A minibinder against a MarR-type protein from Fictibacillus

The target was a helix-turn-helix protein of the MarR type from Fictibacillus, possibly a single domain of it.

Target sequence: MKRESINFIVLLQTVVNIKDEITNGESLGFIQVHMLLLVKKYKNMTVTEIALKMYVKQPSVSALSDKLIKKGLIQRKYNQLDRRSVSISLSDNGMVKAEQLKRKTEDIMKRMEENISLEERIVFNQILSKIDV

Starting binder, 63 residues: MRELVRAVLRALFRDDDDFEELERELEEDPPRGAEFIYSVFKDIFGIAGSWFFNRKFFLRLFS

Here is the predicted structure of the unmutated complex.
């Protein structure tokens, strides 16, 4: 197994652990969390824009949206001048949930980073700069 | 690429009900599947200021 493959496996396991901590105790799956936080970040997004940001097809975005609308976390808004232009935004309950999830994620990541020194982070970024051609 | 993308997706999302519906489209298009995985990593690490996550480095692991 190549050294890069070993580092990737460790990274992957770390991400799996973080994902499990984020969703622990939540009624939302991580893909739903991902979409909710994306909509929080960009405020209003069309299905097309979400599909581009998530790299999934528009029908899949629509299906995910229906689930989050049923949970009362997002809502559809129609452009009054062009009813084909539909955007997705957070509801009031969705904003509260998204802020809770954002804070939860930040706390988890801060705990993880406390085990990595500033010097180690600087060296790692220098290595990445040499790889990034 | 297909085998690694499939393994990573299943490691991350096997128990996610929404993944069952997405699985085919992501596994049958490995470059898209890799980008989807990147978008998930970016959101997690981007919230914390993603000091060690780089798109080109990440995607190179799948090439």
């Amino acid at each position: 197994m190549k050294r890069e493959s070993i580092n990737f496996i460790v990274l992957l396991q770390t991400v799996v652990n973080i994902k499990d901590e984020i969703t622990n105790g939540e009624s939302l799956g991580f893909i739903q969390v991902h979409m909710l936080l994306l909509v929080k970040k960009y405020k209003n997004m069309t299905v097309t824009e979400i599909a581009l940001k998530m790299y999934v097809k528009q029908p899949s975005v629509s299906a995910l949206s229906d689930k989050l609308i049923k949970k009362g976390l997002i809502q559809r808004k129609y452009n009054q001048l062009d009813r084909r232009s539909v955007s997705i935004s957070l509801s009031d309950n969705g904003m509260v949930k998204a802020e809770q999830l954002k804070r939860k994620t930040e706390d988890i990541m801060k705990r993880m980073e406390e085990n990595i020194s500033l010097e180690e982070r600087i060296v790692f970024n220098q290595i990445l700069s040499k790889i990034d051609v | 690429m297909r085998e690694l993308v499939r393994a990573v997706l299943r490691a991350l999302f096997r128990d996610d009900d929404d993944f069952e519906e997405l699985e085919r489209e992501l596994e049958e298009d490995p470059p898209r599947g890799a980008e989807f995985i990147y978008s998930v990593f970016k959101d997690i690490f981007g919230i914390a200021g993603s000091w060690f996550f780089n798109r080109k480095f990440f995607l190179r692991l799948f090439s």

The site was broad and mostly helical. It included a nonpolar stretch of the target from F8 to V16, a patch around F30, I31 and H34 with M54 to K57 nearby, and a surface running from T105 to D132. All structures and binding effects described here came from computation, not experiment. Each mutant was built on the best design so far, called the template, and compared with it. Swaps always refer to binder residues.

The first mutant, F13L/F36L, replaced two aromatic rings. F13 in helix 1 had rested on the target's F30 and I31, and F36 in helix 3 on its I31, M54 and V56. Computed binding went down. L13 kept the same partners, but L36 no longer reached V56. Leucine probably covered this nonpolar patch less fully, though the cost could not be assigned to either swap.

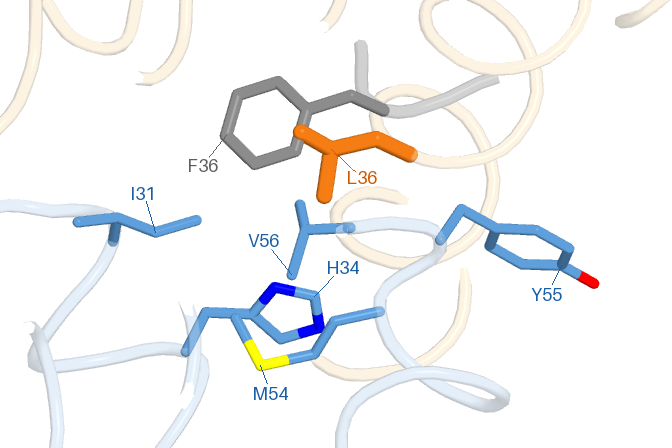
F36L near target I31, M54 and V56, with the old side chain in gray, the new one in orange and target residues in blue. The close-ups each come from a single predicted structure, whose polar contacts are dashed; the text follows the consensus of the predictions, so the two can differ.

In D16N/F45Y, the loop residue D16 had hydrogen-bonded to the backbone of target F30 and I31, while F45 in helix 3 had touched target M109. The pair was expected to reduce affinity. N16 lost the backbone bonds, Y45 gained the target's I18, I22 and F30, and the binder shifted. A carboxylate accepts bonds from backbone NH groups better than an amide does, but the added hydroxyl in nonpolar surroundings may also have mattered.

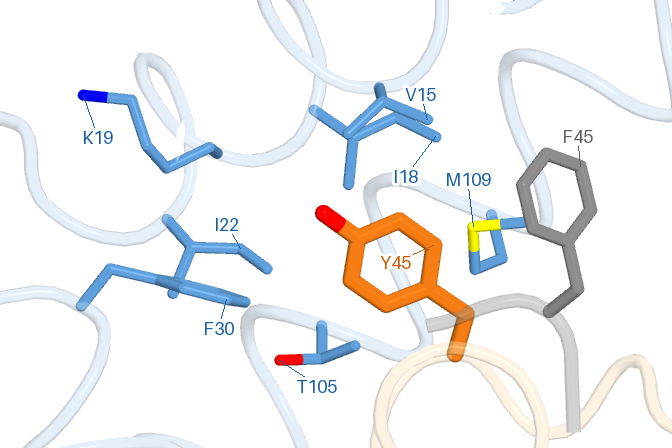
F45Y among target I18, I22, F30 and M109.

A11E put a charge in helix 1, where alanine had only grazed the target's L12 and V16. Computed binding stayed about level. The glutamate merely brushed V16, suggesting a peripheral position where a charge could remain in water.

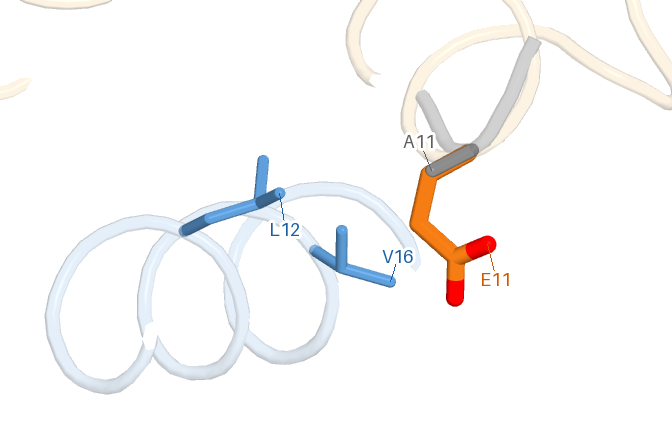
A11E beside target L12 and V16.

D18N removed a charge from helix 2. D18 had lain against the target's I31, Q32 and L64, with a hydrogen bond to Q32 and a salt bridge to K67. By the model, the mutant was about as likely to bind as the template. N18 touched L64 and K67 without either polar link, while the binder's D16 gained a bond to the backbone of Q32, perhaps in compensation.

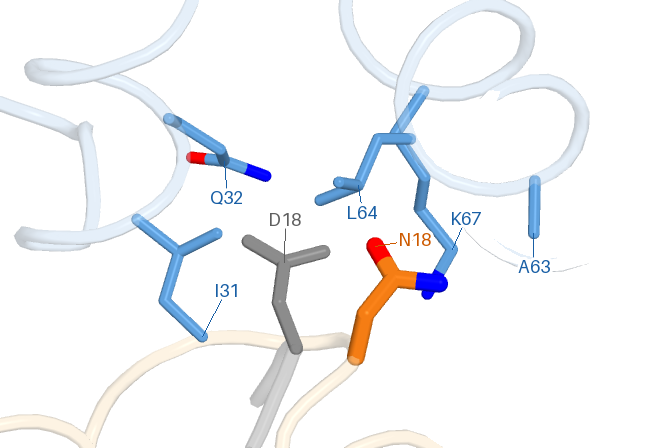
D18N with target I31, Q32, L64 and K67.

F13L/K56R combined a swap at the ring lying on target F30 and I31 with one in helix 4, where K56 had touched target D132. This mutant was less likely to bind, by the model. L13 scarcely reached I31, R56 found no lasting partner, and the binder settled differently. F13L had now appeared in two unfavorable pairs, which cast suspicion on it without isolating it.

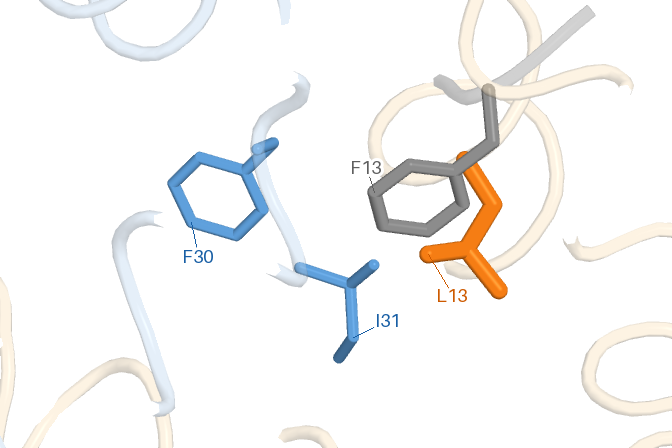
F13L next to target F30 and I31.

E35D/D43S shortened two side chains in helix 3. E35 had leaned on target Y55, and D43 had touched and hydrogen-bonded to target H34. The swaps were expected to enhance affinity, and the mutant became the template. D35 stayed on Y55, S43 only skimmed H34, and the binder's R32 gained a hydrogen bond to the backbone of Y55. Removing a charge beside a largely nonpolar patch may have eased burial, but neither swap was tried alone.

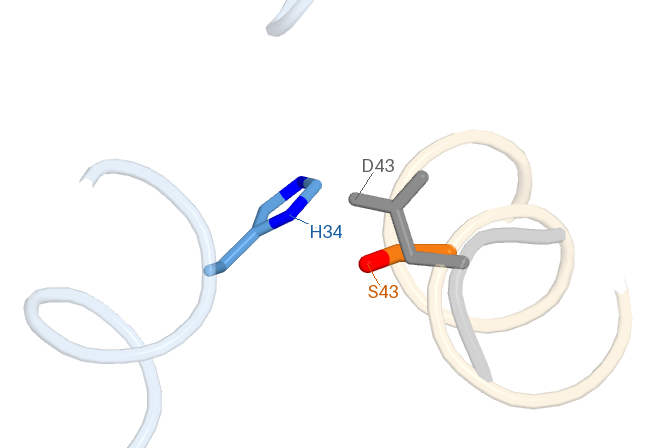
D43S beside target H34.

F52L/L61M altered a loop residue that had contacted target F124 and a helix 4 residue that had contacted target F8. Computed binding hardly moved. M61 stayed on F8, while L52 left F124 and lightly touched L128. The binder's W51 regained a contact with target I116, which may have offset the missing ring.

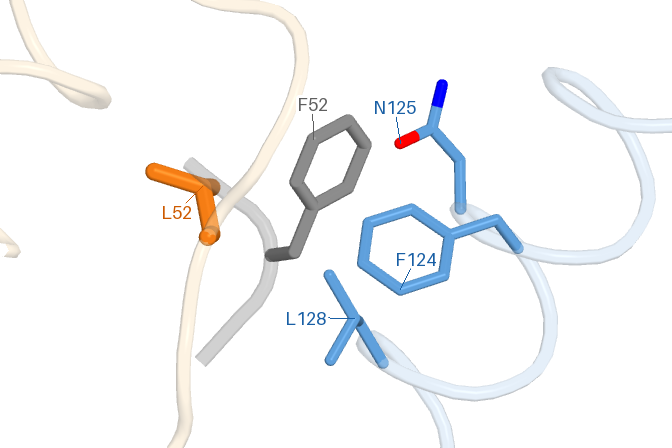
F52L near target F124, N125 and L128.

D18E/F52W enlarged both the acid facing the target's Q32 and K67 and the ring on its F124. The model made this mutant less likely to bind. E18 kept its polar links and W52 added target L11, but the binder's E21 lost its salt bridge to K67, and its R32 lost the bond to Y55. Since both positions had tolerated swaps that added no bulk, the larger side chains may have disturbed neighboring contacts.

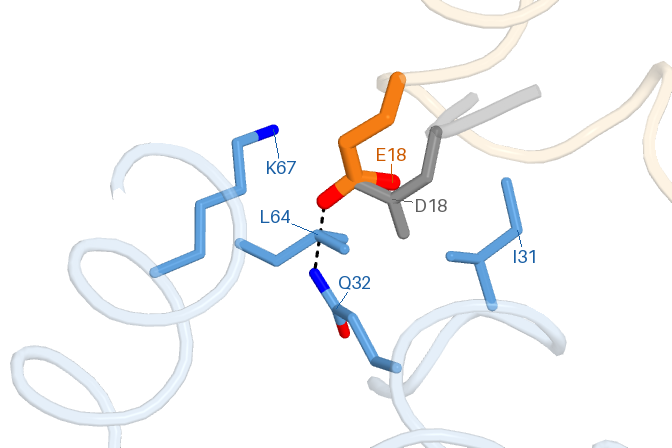
D18E with target I31, Q32, L64 and K67.

V8A/I44A trimmed V8 in helix 1, which had sat on the target's F8 and L12, and I44 in helix 3, which had sat on its F30. Computed binding fell. A8 retained only L12, and A44 touched I18 in place of F30. Both target rings had lost a partner, so poorer nonpolar packing at one or both places was the likely cause.

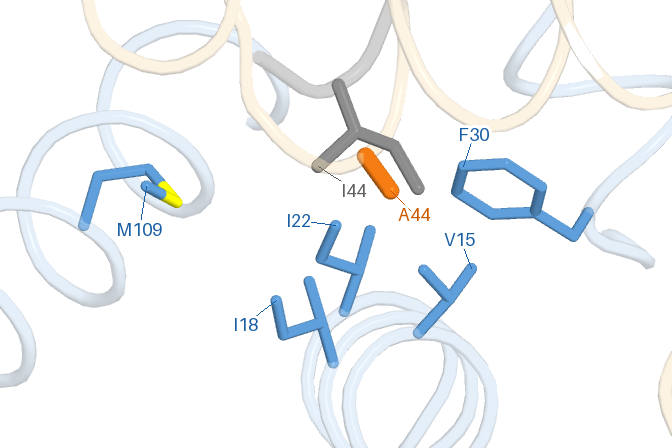
I44A among target V15, I18, F30 and M109.

L12V shortened a helix 1 leucine that had nestled against the target's L12 and V16 and made a backbone hydrogen bond to its K19. This swap was expected to reduce affinity. Valine kept the bond but lost the nonpolar contacts, and the binder's F13 came away from target F30. The position apparently needed the reach of leucine.

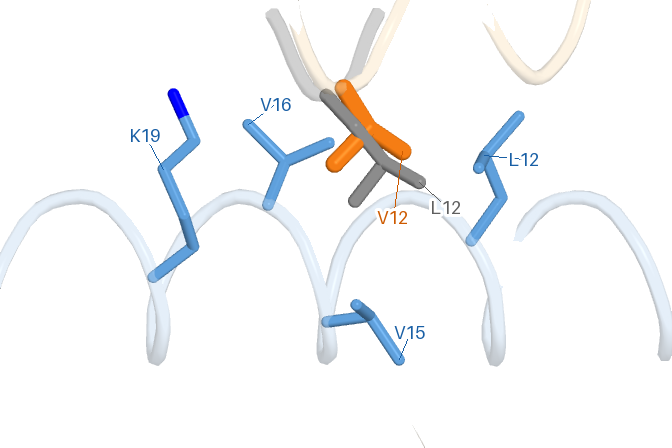
L12V facing target L12, V15, V16 and K19.

A11E/V40T paired the swap at the rim near target L12 and V16 with one in helix 3, where V40 had met target F30. Computed binding declined. T40 still touched F30, but the binder's F13 no longer did, and its S39 lost a hydrogen bond to target H34. Because A11E had been neutral on the earlier template, the likelier cause was a hydroxyl replacing a methyl against the aromatic ring.

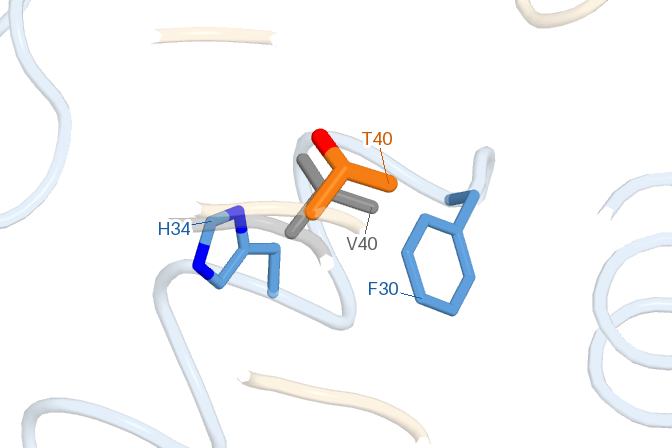
V40T beside target F30 and H34.

F19Y added a hydroxyl to a helix 2 ring that had made only glancing contact with target I31. The swap was expected to leave affinity much as it was. Y19 lay more firmly on I31, but its hydroxyl made no bond to the target and probably added little.

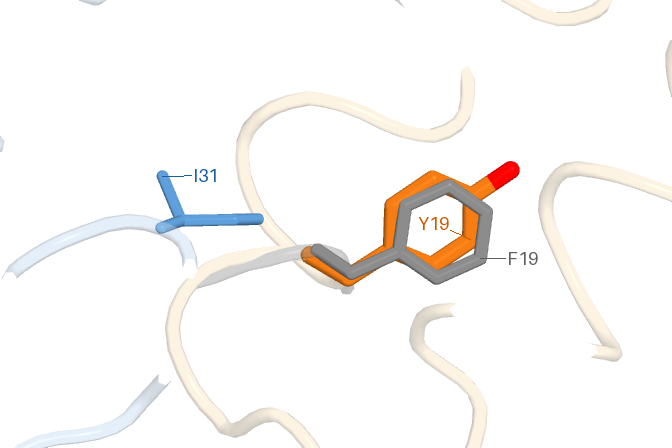
F19Y next to target I31.

E21D/A48I shortened the helix 2 acid paired with target K67 and enlarged a helix 3 alanine on target M109. Computed binding was essentially unchanged. D21 preserved the salt bridge, and I48 reached target E106 as well as M109. There seemed to be room for both swaps, with no net benefit.

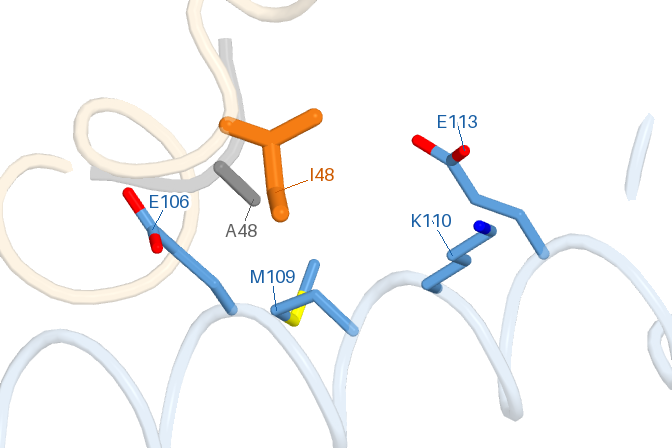
A48I near target E106, M109, K110 and E113.

F57N put a small amide in helix 4, where the ring had touched target I131. By the model, the mutant was more likely to bind, and it became the template. N57 hydrogen-bonded to the backbone of target Q126, I127 and K130 and lay against S129 and K130. The amide probably satisfied exposed backbone groups where the target's helix ended, which a phenyl ring could not do.

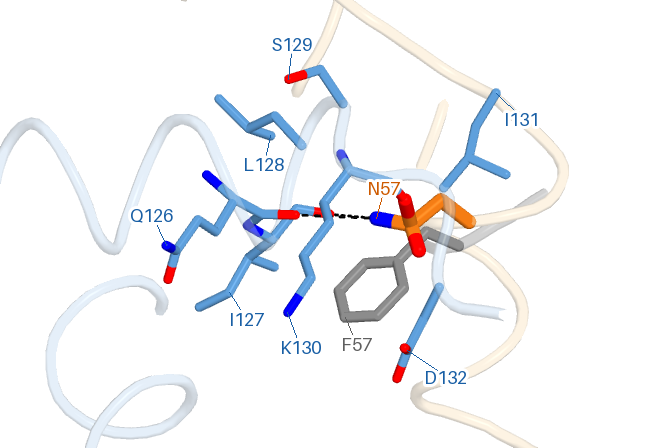
F57N along target residues Q126 to D132.

L12V/W51E again shortened the leucine on target L12 and V16, and replaced a loop tryptophan. W51 had hydrogen-bonded to the target's E113 and spread across its I116, R121, F124, N125 and L128. Computed binding dropped sharply. V12 again kept only its backbone bond, and E51 held no stable contact. L12V alone had cost less on the previous template, so the extra loss probably came from removing a large ring and placing an acid near E113.

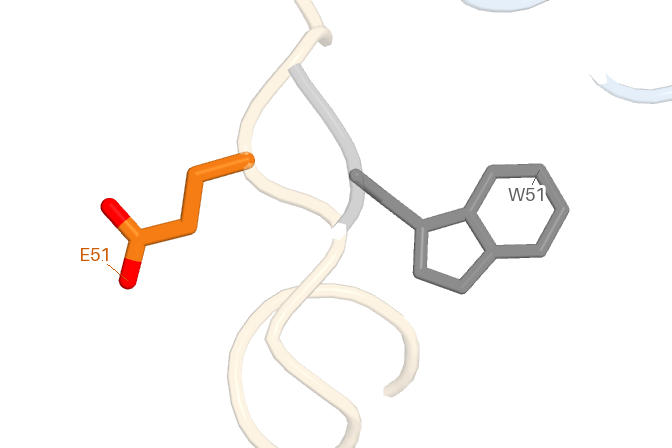
W51E, with the old binder superposed on the new pose and no target residues drawn.

I44L changed only the branching of the helix 3 residue on target F30. The model rated this mutant less likely to bind. L44 kept F30 and added target I18, while the binder's S43 lost the hydrogen bond it made to target H34 in this template. The contacts did not clearly explain the result, although both leucine and the earlier alanine may have lacked the shape that suited this spot.

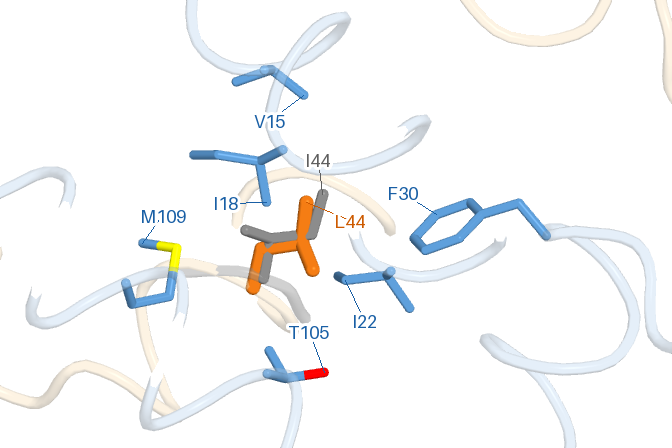
I44L among target V15, I18, F30 and M109.

A11E/L22I joined the rim swap near target L12 and V16 to one in helix 2, where L22 had rested on target I31 and V56. The combination was expected to reduce affinity. E11 touched the target's L12, I22 barely reached its I31, V56 and S60, and the binder's R32 lost its bond to Y55. Given the earlier neutrality of A11E, the altered branching at position 22 was the more plausible cause.

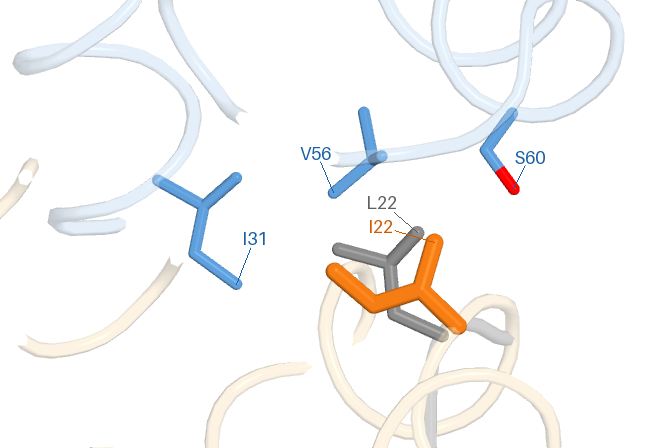
L22I facing target I31, V56 and S60.

The best design carried E35D/D43S/F57N. Its computed binding was far above that of the starting binder, and its interface was predicted with confidence.

Final sequence: MRELVRAVLRALFRDDDDFEELERELEEDPPRGADFIYSVFKSIFGIAGSWFFNRKNFLRLFS

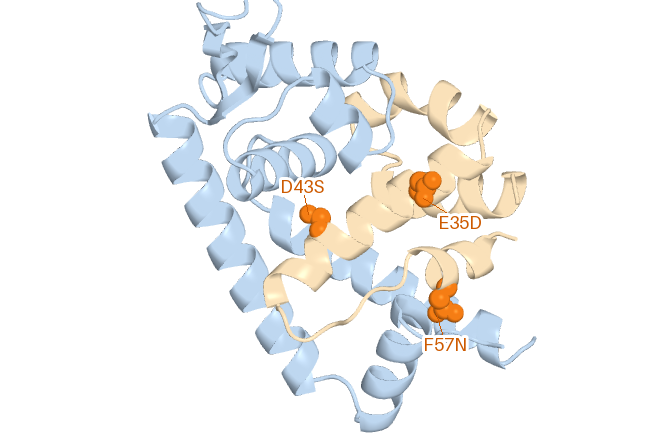
The final complex, with the target in pale blue, the binder in pale orange and the side chains that differ from the start as orange spheres.

The predictions favored well-fitted nonpolar side chains across most of this site. The clearest cases were the binder's L12, against the target's L12 and V16, and its I44, against F30. Paired swaps also supported a tryptophan at 51 on the surface around target F124 and, less directly, keeping V8, F13, L22, F36, V40 and F45. Shrinking these residues, changing their branching or making them polar accompanied lower computed binding.

Polar residues were favored where they met target backbone or polar side chains: asparagine at 57 by the helix end, probably aspartate at 16, and the pair of D35 on target Y55 and S43, which hydrogen-bonded to target H34 in the final model. Positions 11, 19, 21, 48 and 61 tolerated the swaps tried without gain, as did 18 and 52 unless both were enlarged. Extra contacts alone did not raise predicted affinity, and the swaps most worth avoiding were those that gave up existing nonpolar packing with nothing suitable in its place.